Biochemist: The target is a DUF218 domain-containing protein from Actinomycetaceae: MTAIVVLGAGLRGTSPSPVLARRLDSAISLWNRRGKKDVLILSGGQGPDEKISEAAAMARYAVARGIHPAFLILEAESTSTEENLRFSSALLPTADKKIFLVTSTFHLPRALAWAKAVGLDATGVGASAPPLSFVKWTLREVAALIITLPKILRAQPNFPIRPD

The starting binder is a nanobody, numbered sequentially along its chain: QVQLVESGGGLVQTGDSLRLSCAASGRLSRFLYLGWFRQAPGKERELVAAIAGFDDSTYYADFAKGRFTISRDNAKNMLYLRMSSLKPEDTAVYYCAAGTGGRDFTSAEEYDYWGQGTQVTVSS

Here is the predicted structure of the unmutated complex.
Amino acid sequence: MTAIVVLGAGLRGTSPSPVLARRLDSAISLWNRRGKKDVLILSGGQGPDEKISEAAAMARYAVARGIHPAFLILEAESTSTEENLRFSSALLPTADKKIFLVTSTFHLPRALAWAKAVGLDATGVGASAPPLSFVKWTLREVAALIITLPKILRAQPNFPIRPD
Amino acid sequence: QVQLVESGGGLVQTGDSLRLSCAASGRLSRFLYLGWFRQAPGKERELVAAIAGFDDSTYYADFAKGRFTISRDNAKNMLYLRMSSLKPEDTAVYYCAAGTGGRDFTSAEEYDYWGQGTQVTVSS
């Protein structure tokens, strides 16, 4: 059994943003192709401007598209990529650290770096983005990687880190 | 961590109604399921009702269908169980519970947070 971990992104109201919806569509497609048996860990807390957690919004989206709640696990406390991966690792249904990590293609490098740093064996699954969104998000990811790289290199598996 | 505190239990007569409340110290929307369980003396803890934290979908044990109603108020972080047509066999300690996993939301093992319980006693 392999867990599919889906990283949150912004919301529009209580619904996934277009970026987040594409991540969810990719995860649902993967879940279907793998025989509708994997656990989906929906990882994303509630930002200051959000009315619900991203995990809750993702759960509503997935259920509306035919995924029974029995396959869902919500990780709704994270506020950073490090916390997404660290808290999701603690929610894995088995001791096996192998996961599929679903996020936007522009975010994969940093997400996979954090996954490795926290001790996960992740296979990346990139969701597409519109061309203008891709450029914007890619520039943000470069900046974020520069800022967070020292933390990633010092990170230890299974230890909580409180990024702010 | 989230704290859950039940209230509203007590001694009632057969046929009475009673409303249990559960106050949460955190946001209910972080949970996949919120539930009420009960445990009668000498028996295992069993699900009474559950409600999805994200959209209000509900589930009821067979003994609760038609008599009990689970509901919640996200603004107040409150979970409720309205029990009507109470019977002596409903006598138990009632627990509020919350969980982030959903593989078997009818199993107590899937719930991470629990209240300390409130006694409901239904006399003949």

Where does it sit?

Structural biologist: On a strand and its neighboring helices and loops. In CDR1, binder R27, R30, L32 and Y33 meet target Q46, E77, L72/L74 and P69, respectively. CDR2 rests on the helix around target R60, and CDR3 makes backbone hydrogen bonds with target A70, L72 and L74. All structures and binding effects here are computed, with no experimental test.

Biochemist: What does the first step, F31→V + G102→P, do?

Structural biologist: F31 grazes target L74, and G102 makes backbone hydrogen bonds with target A70 and L72. Predicted affinity is lower. No reliable pose emerges, perhaps because proline lacks a backbone NH, though either edit could be responsible.

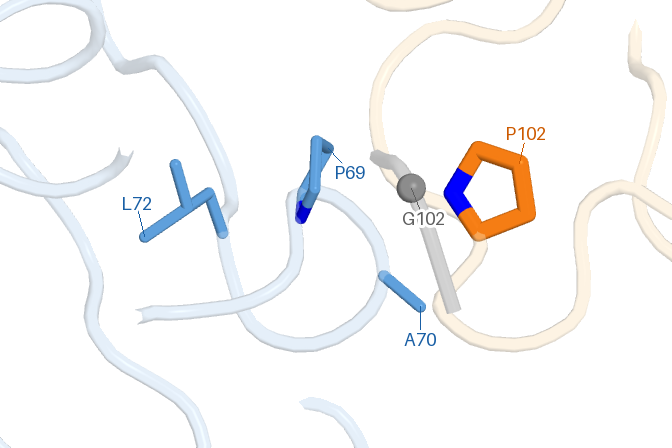
G102→P near target P69, A70 and L72, with the old side chain gray, the new one orange and target residues blue. Here and below, any dashes link polar atoms that lie close in one sampled model; the text goes by what most predictions agree on, which may be fewer bonds.

Biochemist: And F54→I?

Structural biologist: F54 lies against target A56, A59, R60 and V63, with a backbone hydrogen bond to R60. The edit is predicted to weaken binding. Placement becomes uncertain, so this design may depend on the ring's broad surface.

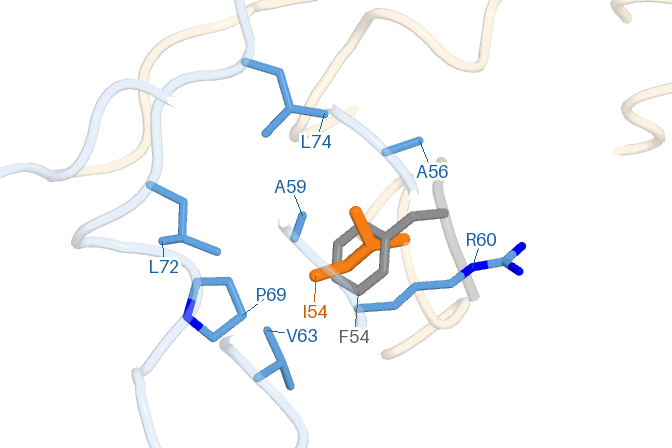
F54→I beside target A56, A59, R60 and V63.

Biochemist: What about R27→K + R30→L + L32→I?

Structural biologist: R27 hydrogen-bonds to target Q46, R30 forms a salt bridge with target E77, and L32 touches target L72 and L74. The calculation disfavors the trio, so the starting design remains the current lead. There is no dependable pose; losing the charge pair is one plausible cause.

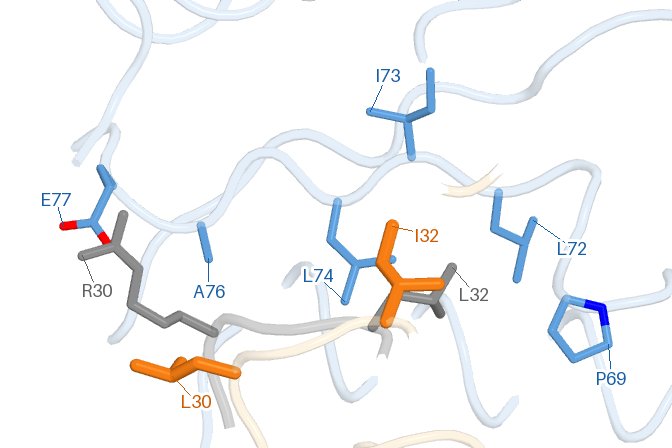
L32→I and R30→L near target L72, L74 and E77.

Biochemist: How does A52→L fare?

Structural biologist: A52, in CDR2, has no stable target contact. Predicted affinity is much higher, and this becomes the current lead. Leucine reaches target P69, as binder L32 now does too. Burying that nonpolar ring probably outweighs losing the G102 hydrogen bonds and F54's contact with target A56.

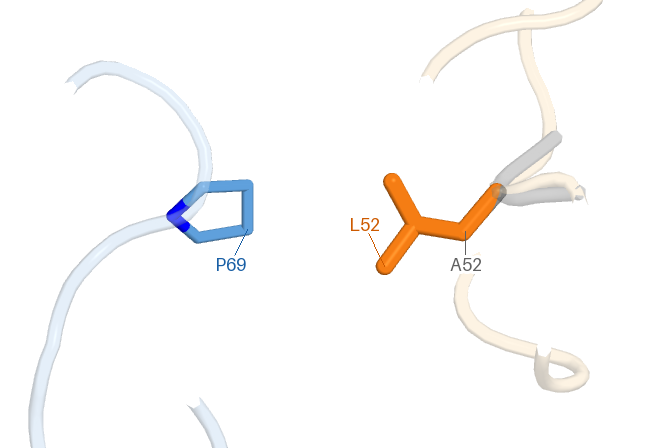
A52→L beside target P69.

Biochemist: Then G101→V + S107→R?

Structural biologist: Both are in CDR3, where G101 brushes target L72 and I73 and S107 makes no lasting contact. The pair is predicted to improve binding and is kept. V101 rests against target I73, while R107 stays unengaged. Binder T100 settles against target L74, and G102 and R103 make backbone bonds to target L72 and A70, although L32 leaves target P69. Valine may steady the strand pairing, but its effect isn't isolated.

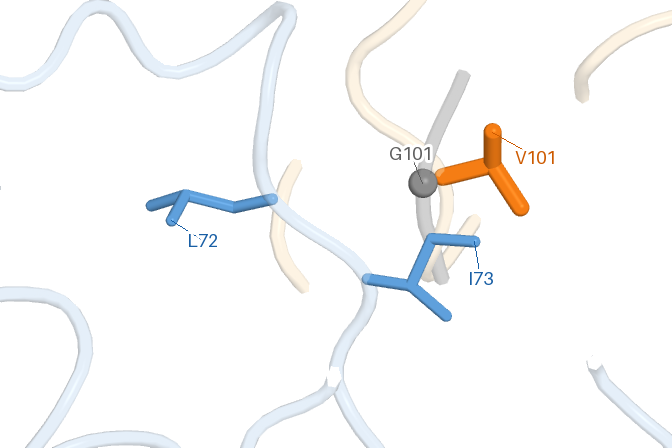
G101→V beside target L72 and I73.

Biochemist: What happens with F54→I + G99→T + T100→I?

Structural biologist: F54 touches target A59, R60 and V63, G99 has no regular partner, and T100 contacts target L74 and pairs with its backbone. This is expected to be a stronger binder and becomes the current lead. I54 preserves the helix contacts, and T99 adds none. I100 keeps the backbone bond and touches target I73, L74 and L91, while binder D112 gains a salt bridge to target R162. The wider hydrophobic contact may explain the gain. F54→I was disfavored alone, so the other changes may accommodate or offset it.

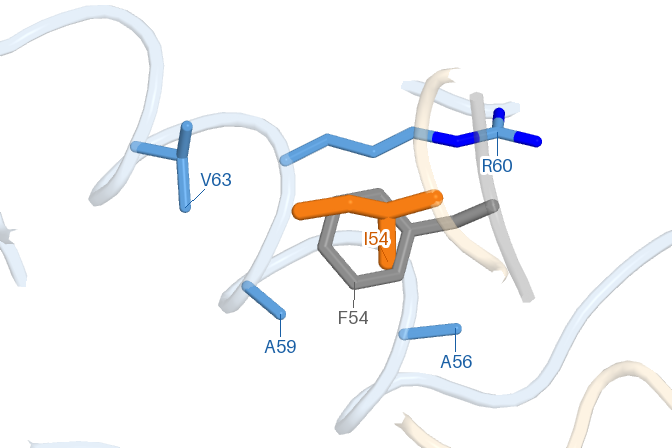
F54→I against target A56, A59, R60 and V63.

Biochemist: And V101→M + D112→F?

Structural biologist: V101 touches target I73, and D112 pairs with target R162. Predicted affinity is about the same, so neither edit is kept. Both new side chains touch R162, M101 retains I73, and binder S29 hydrogen-bonds to target Q46 and S53. These gains may balance the loss of the salt bridge and R103's backbone bond.

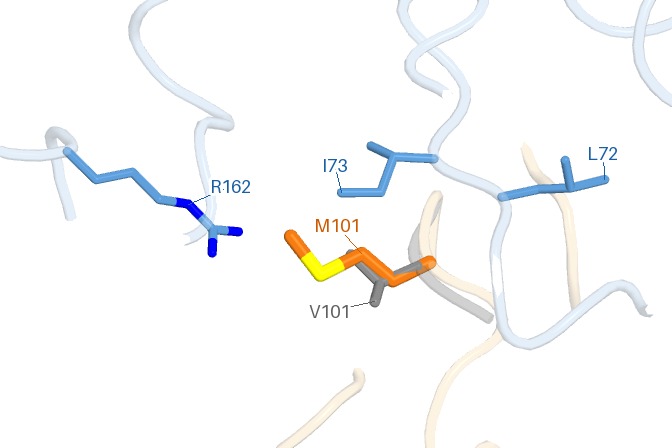
V101→M near target L72, I73 and R162.

Biochemist: What of Y33→M + L52→Y?

Structural biologist: Both old residues lean on target P69. The step is predicted to impair binding severely and is dropped. The binder cannot be placed with confidence. Tyrosine may crowd position 52, or methionine may cover the proline poorly.

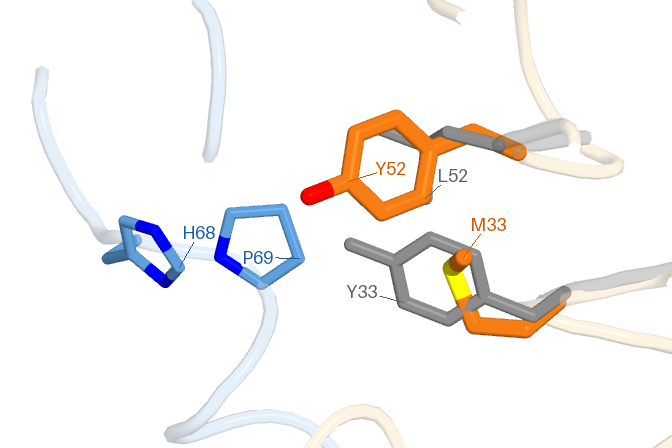
L52→Y and Y33→M beside target H68 and P69.

Biochemist: How about R103→W?

Structural biologist: R103 bonds to target A70, backbone to backbone. The variant is expected to be a weaker binder and is set aside. Tryptophan reaches target V39, I73 and P93, but the hydrogen bond disappears, suggesting that fitting the ring pulls the backbone out of place.

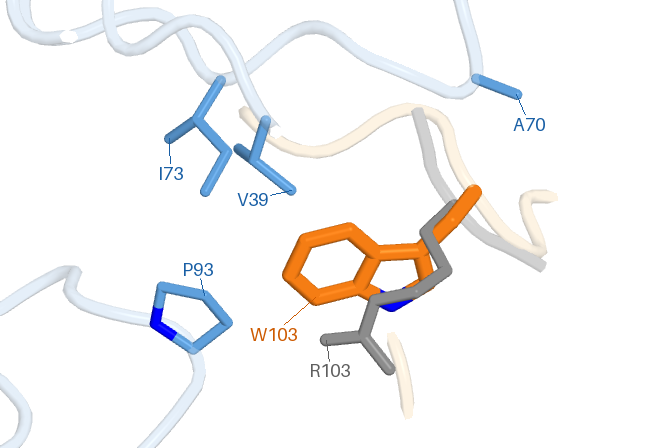
R103→W among target V39, A70, I73 and P93.

Biochemist: And G53→V + D112→G?

Structural biologist: G53, in CDR2, has no persistent contact, while D112 holds the salt bridge to target R162. The calculation favors the pair, making it the current lead. Neither new residue steadily touches the target, so the contacts don't explain the gain, though that salt bridge appears dispensable.

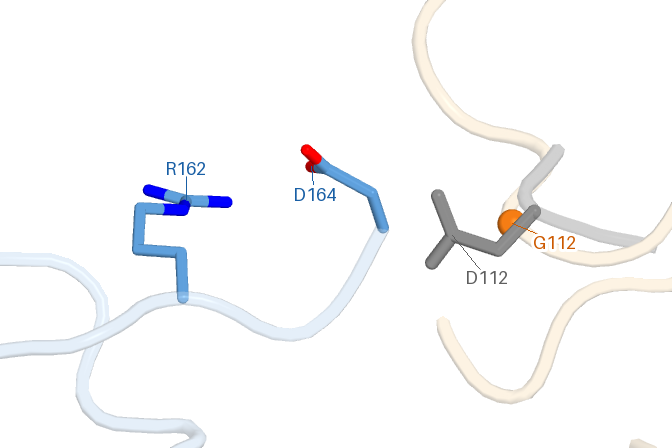
D112→G near target R162 and D164.

Biochemist: What does F31→R do?

Structural biologist: F31 only skims target L74. Predicted affinity is far lower, so phenylalanine stays. Arginine finds no stable partner, the pose shifts, and binder R27 loses its packing against target Q46. The ring may support the shape of CDR1.

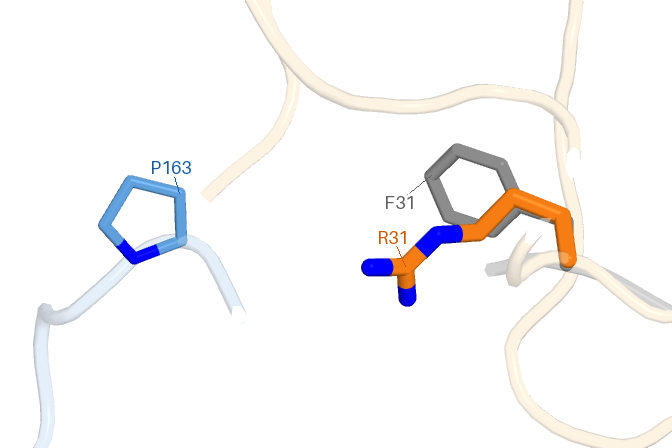
F31→R near target P163, with the old binder laid onto the new pose.

Biochemist: Take I100→Y + G102→I.

Structural biologist: I100 sits among target I73, L74 and L91, and G102 pairs with the backbone of target L72. The calculation strongly disfavors this step. No trustworthy pose results; added bulk at either position could obstruct the backbone pairing.

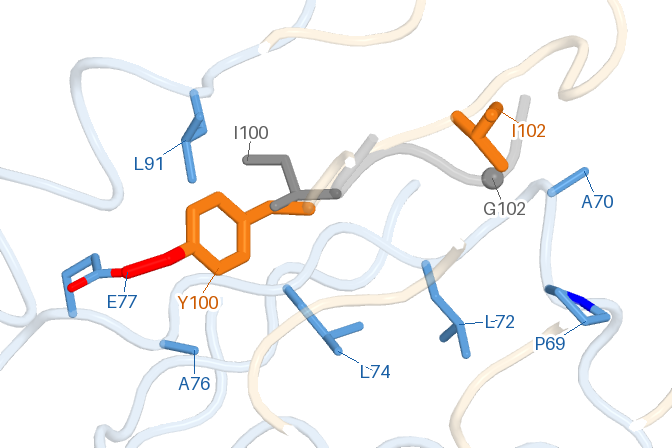
I100→Y and G102→I near target A70, L72, L74 and L91.

Biochemist: And R30→W + G102→I?

Structural biologist: R30 has its salt bridge to target E77, and G102 its bond to target L72. This is predicted to weaken binding greatly. Placement is again unresolved. The shared G102→I is suspect, but losing the charge could also matter.

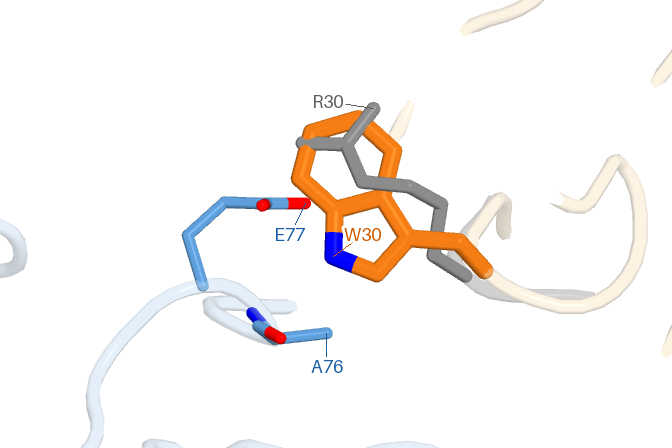
R30→W near target A76 and E77, with the variant laid onto the earlier design's pose.

Biochemist: What about L32→V + I100→W?

Structural biologist: L32 covers target L72 and L74, and I100 covers target I73, L74 and L91. A much weaker binder is expected, leaving the current lead unchanged. The model gives no convincing pose; valine may be too short, or tryptophan too large.

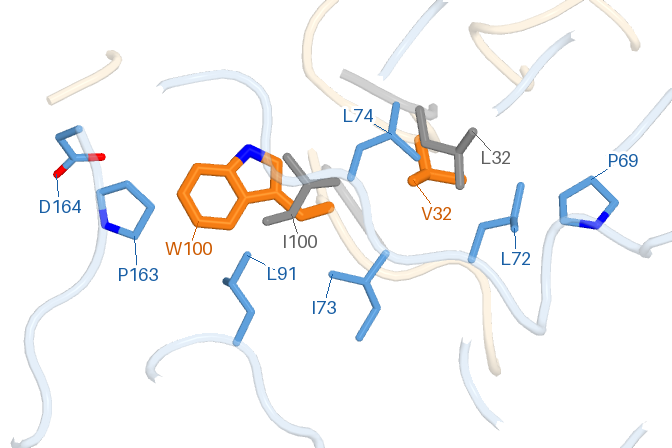
I100→W and L32→V near target L72, I73, L74 and L91.

Biochemist: How does R27→S + G102→M come out?

Structural biologist: R27 touches and hydrogen-bonds to target Q46, and G102 bonds to target L72. Predicted affinity is much lower, and both edits are discarded. S27 keeps only the hydrogen bond. M102 pairs with target A70 instead, R103 loses its bond there, and binder Y33 and L52 leave target P69. A side chain at 102 probably disturbs the loop's alignment.

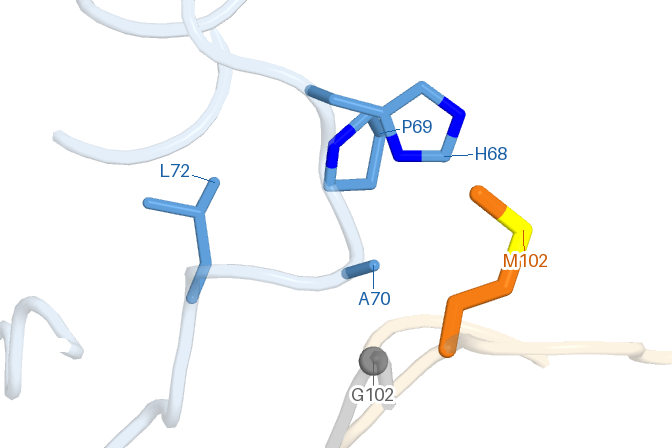
G102→M beside target H68, P69, A70 and L72.

Biochemist: And L32→I alone?

Structural biologist: L32 lies against target L72 and L74. Predicted binding is essentially unchanged, so leucine stays. Isoleucine keeps both contacts and gains target P69 as binder Y33 loses it, apparently an even trade.

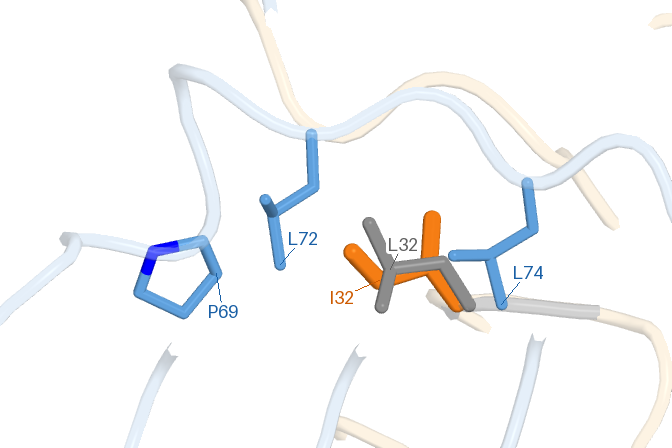
L32→I beside target P69, L72 and L74.

Biochemist: What about D55→N + R103→L + E110→K?

Structural biologist: Only R103 has a steady contact, its backbone bond to target A70. The calculation shows no clear preference, and the current lead stands. L103 preserves that bond, while N55 and K110 stay unengaged. The backbone at 103 seems to matter more than the charge.

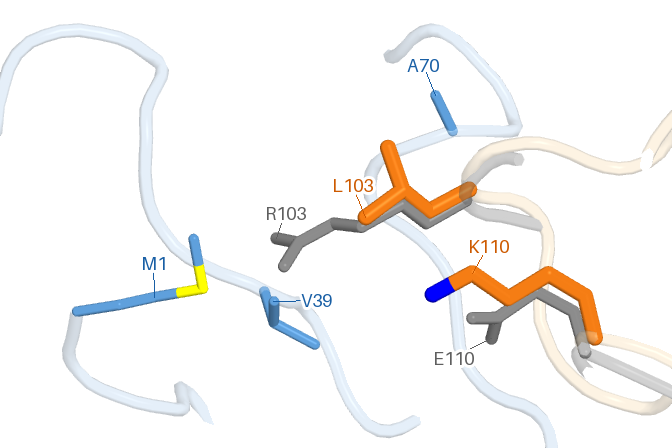
R103→L and E110→K with target M1, V39 and A70.

Biochemist: Which design is best overall?

Structural biologist: The one carrying A52→L + G53→V + F54→I + G99→T + T100→I + G101→V + S107→R + D112→G. Its predicted affinity is far higher than the starting design's, and its interface is modeled with confidence: QVQLVESGGGLVQTGDSLRLSCAASGRLSRFLYLGWFRQAPGKERELVAAILVIDDSTYYADFAKGRFTISRDNAKNMLYLRMSSLKPEDTAVYYCAATIVGRDFTRAEEYGYWGQGTQVTVSS

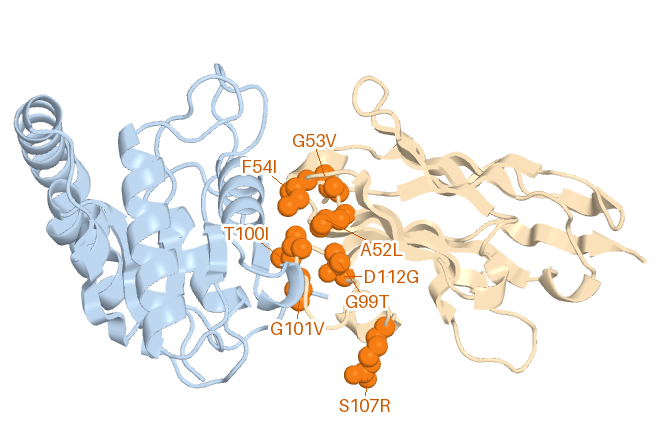
The final complex, with the target pale blue, the binder pale orange and side chains that differ from the start as orange spheres.

Biochemist: So what does this target want from a binder?

Structural biologist: The predictions favor backbone pairing of binder positions 100, 102 and 103 with target L74, L72 and A70, surrounded by medium-sized hydrophobic side chains. Binder L52, joining Y33 on target P69, is the clearest single gain. I100 and V101 cover the patch around target I73, leucine or isoleucine at 32 covers target L72 and L74, and I54 serves on the helix alongside the other retained edits. Binder R27 and R30 supply polar partners for target Q46 and E77, though neither is varied alone.

They also favor keeping binder F31 and G102, although every replacement of that glycine comes with another edit. Avoid arginine at 31 and tryptophan at 103, and be wary of large aromatics at 52 and 100.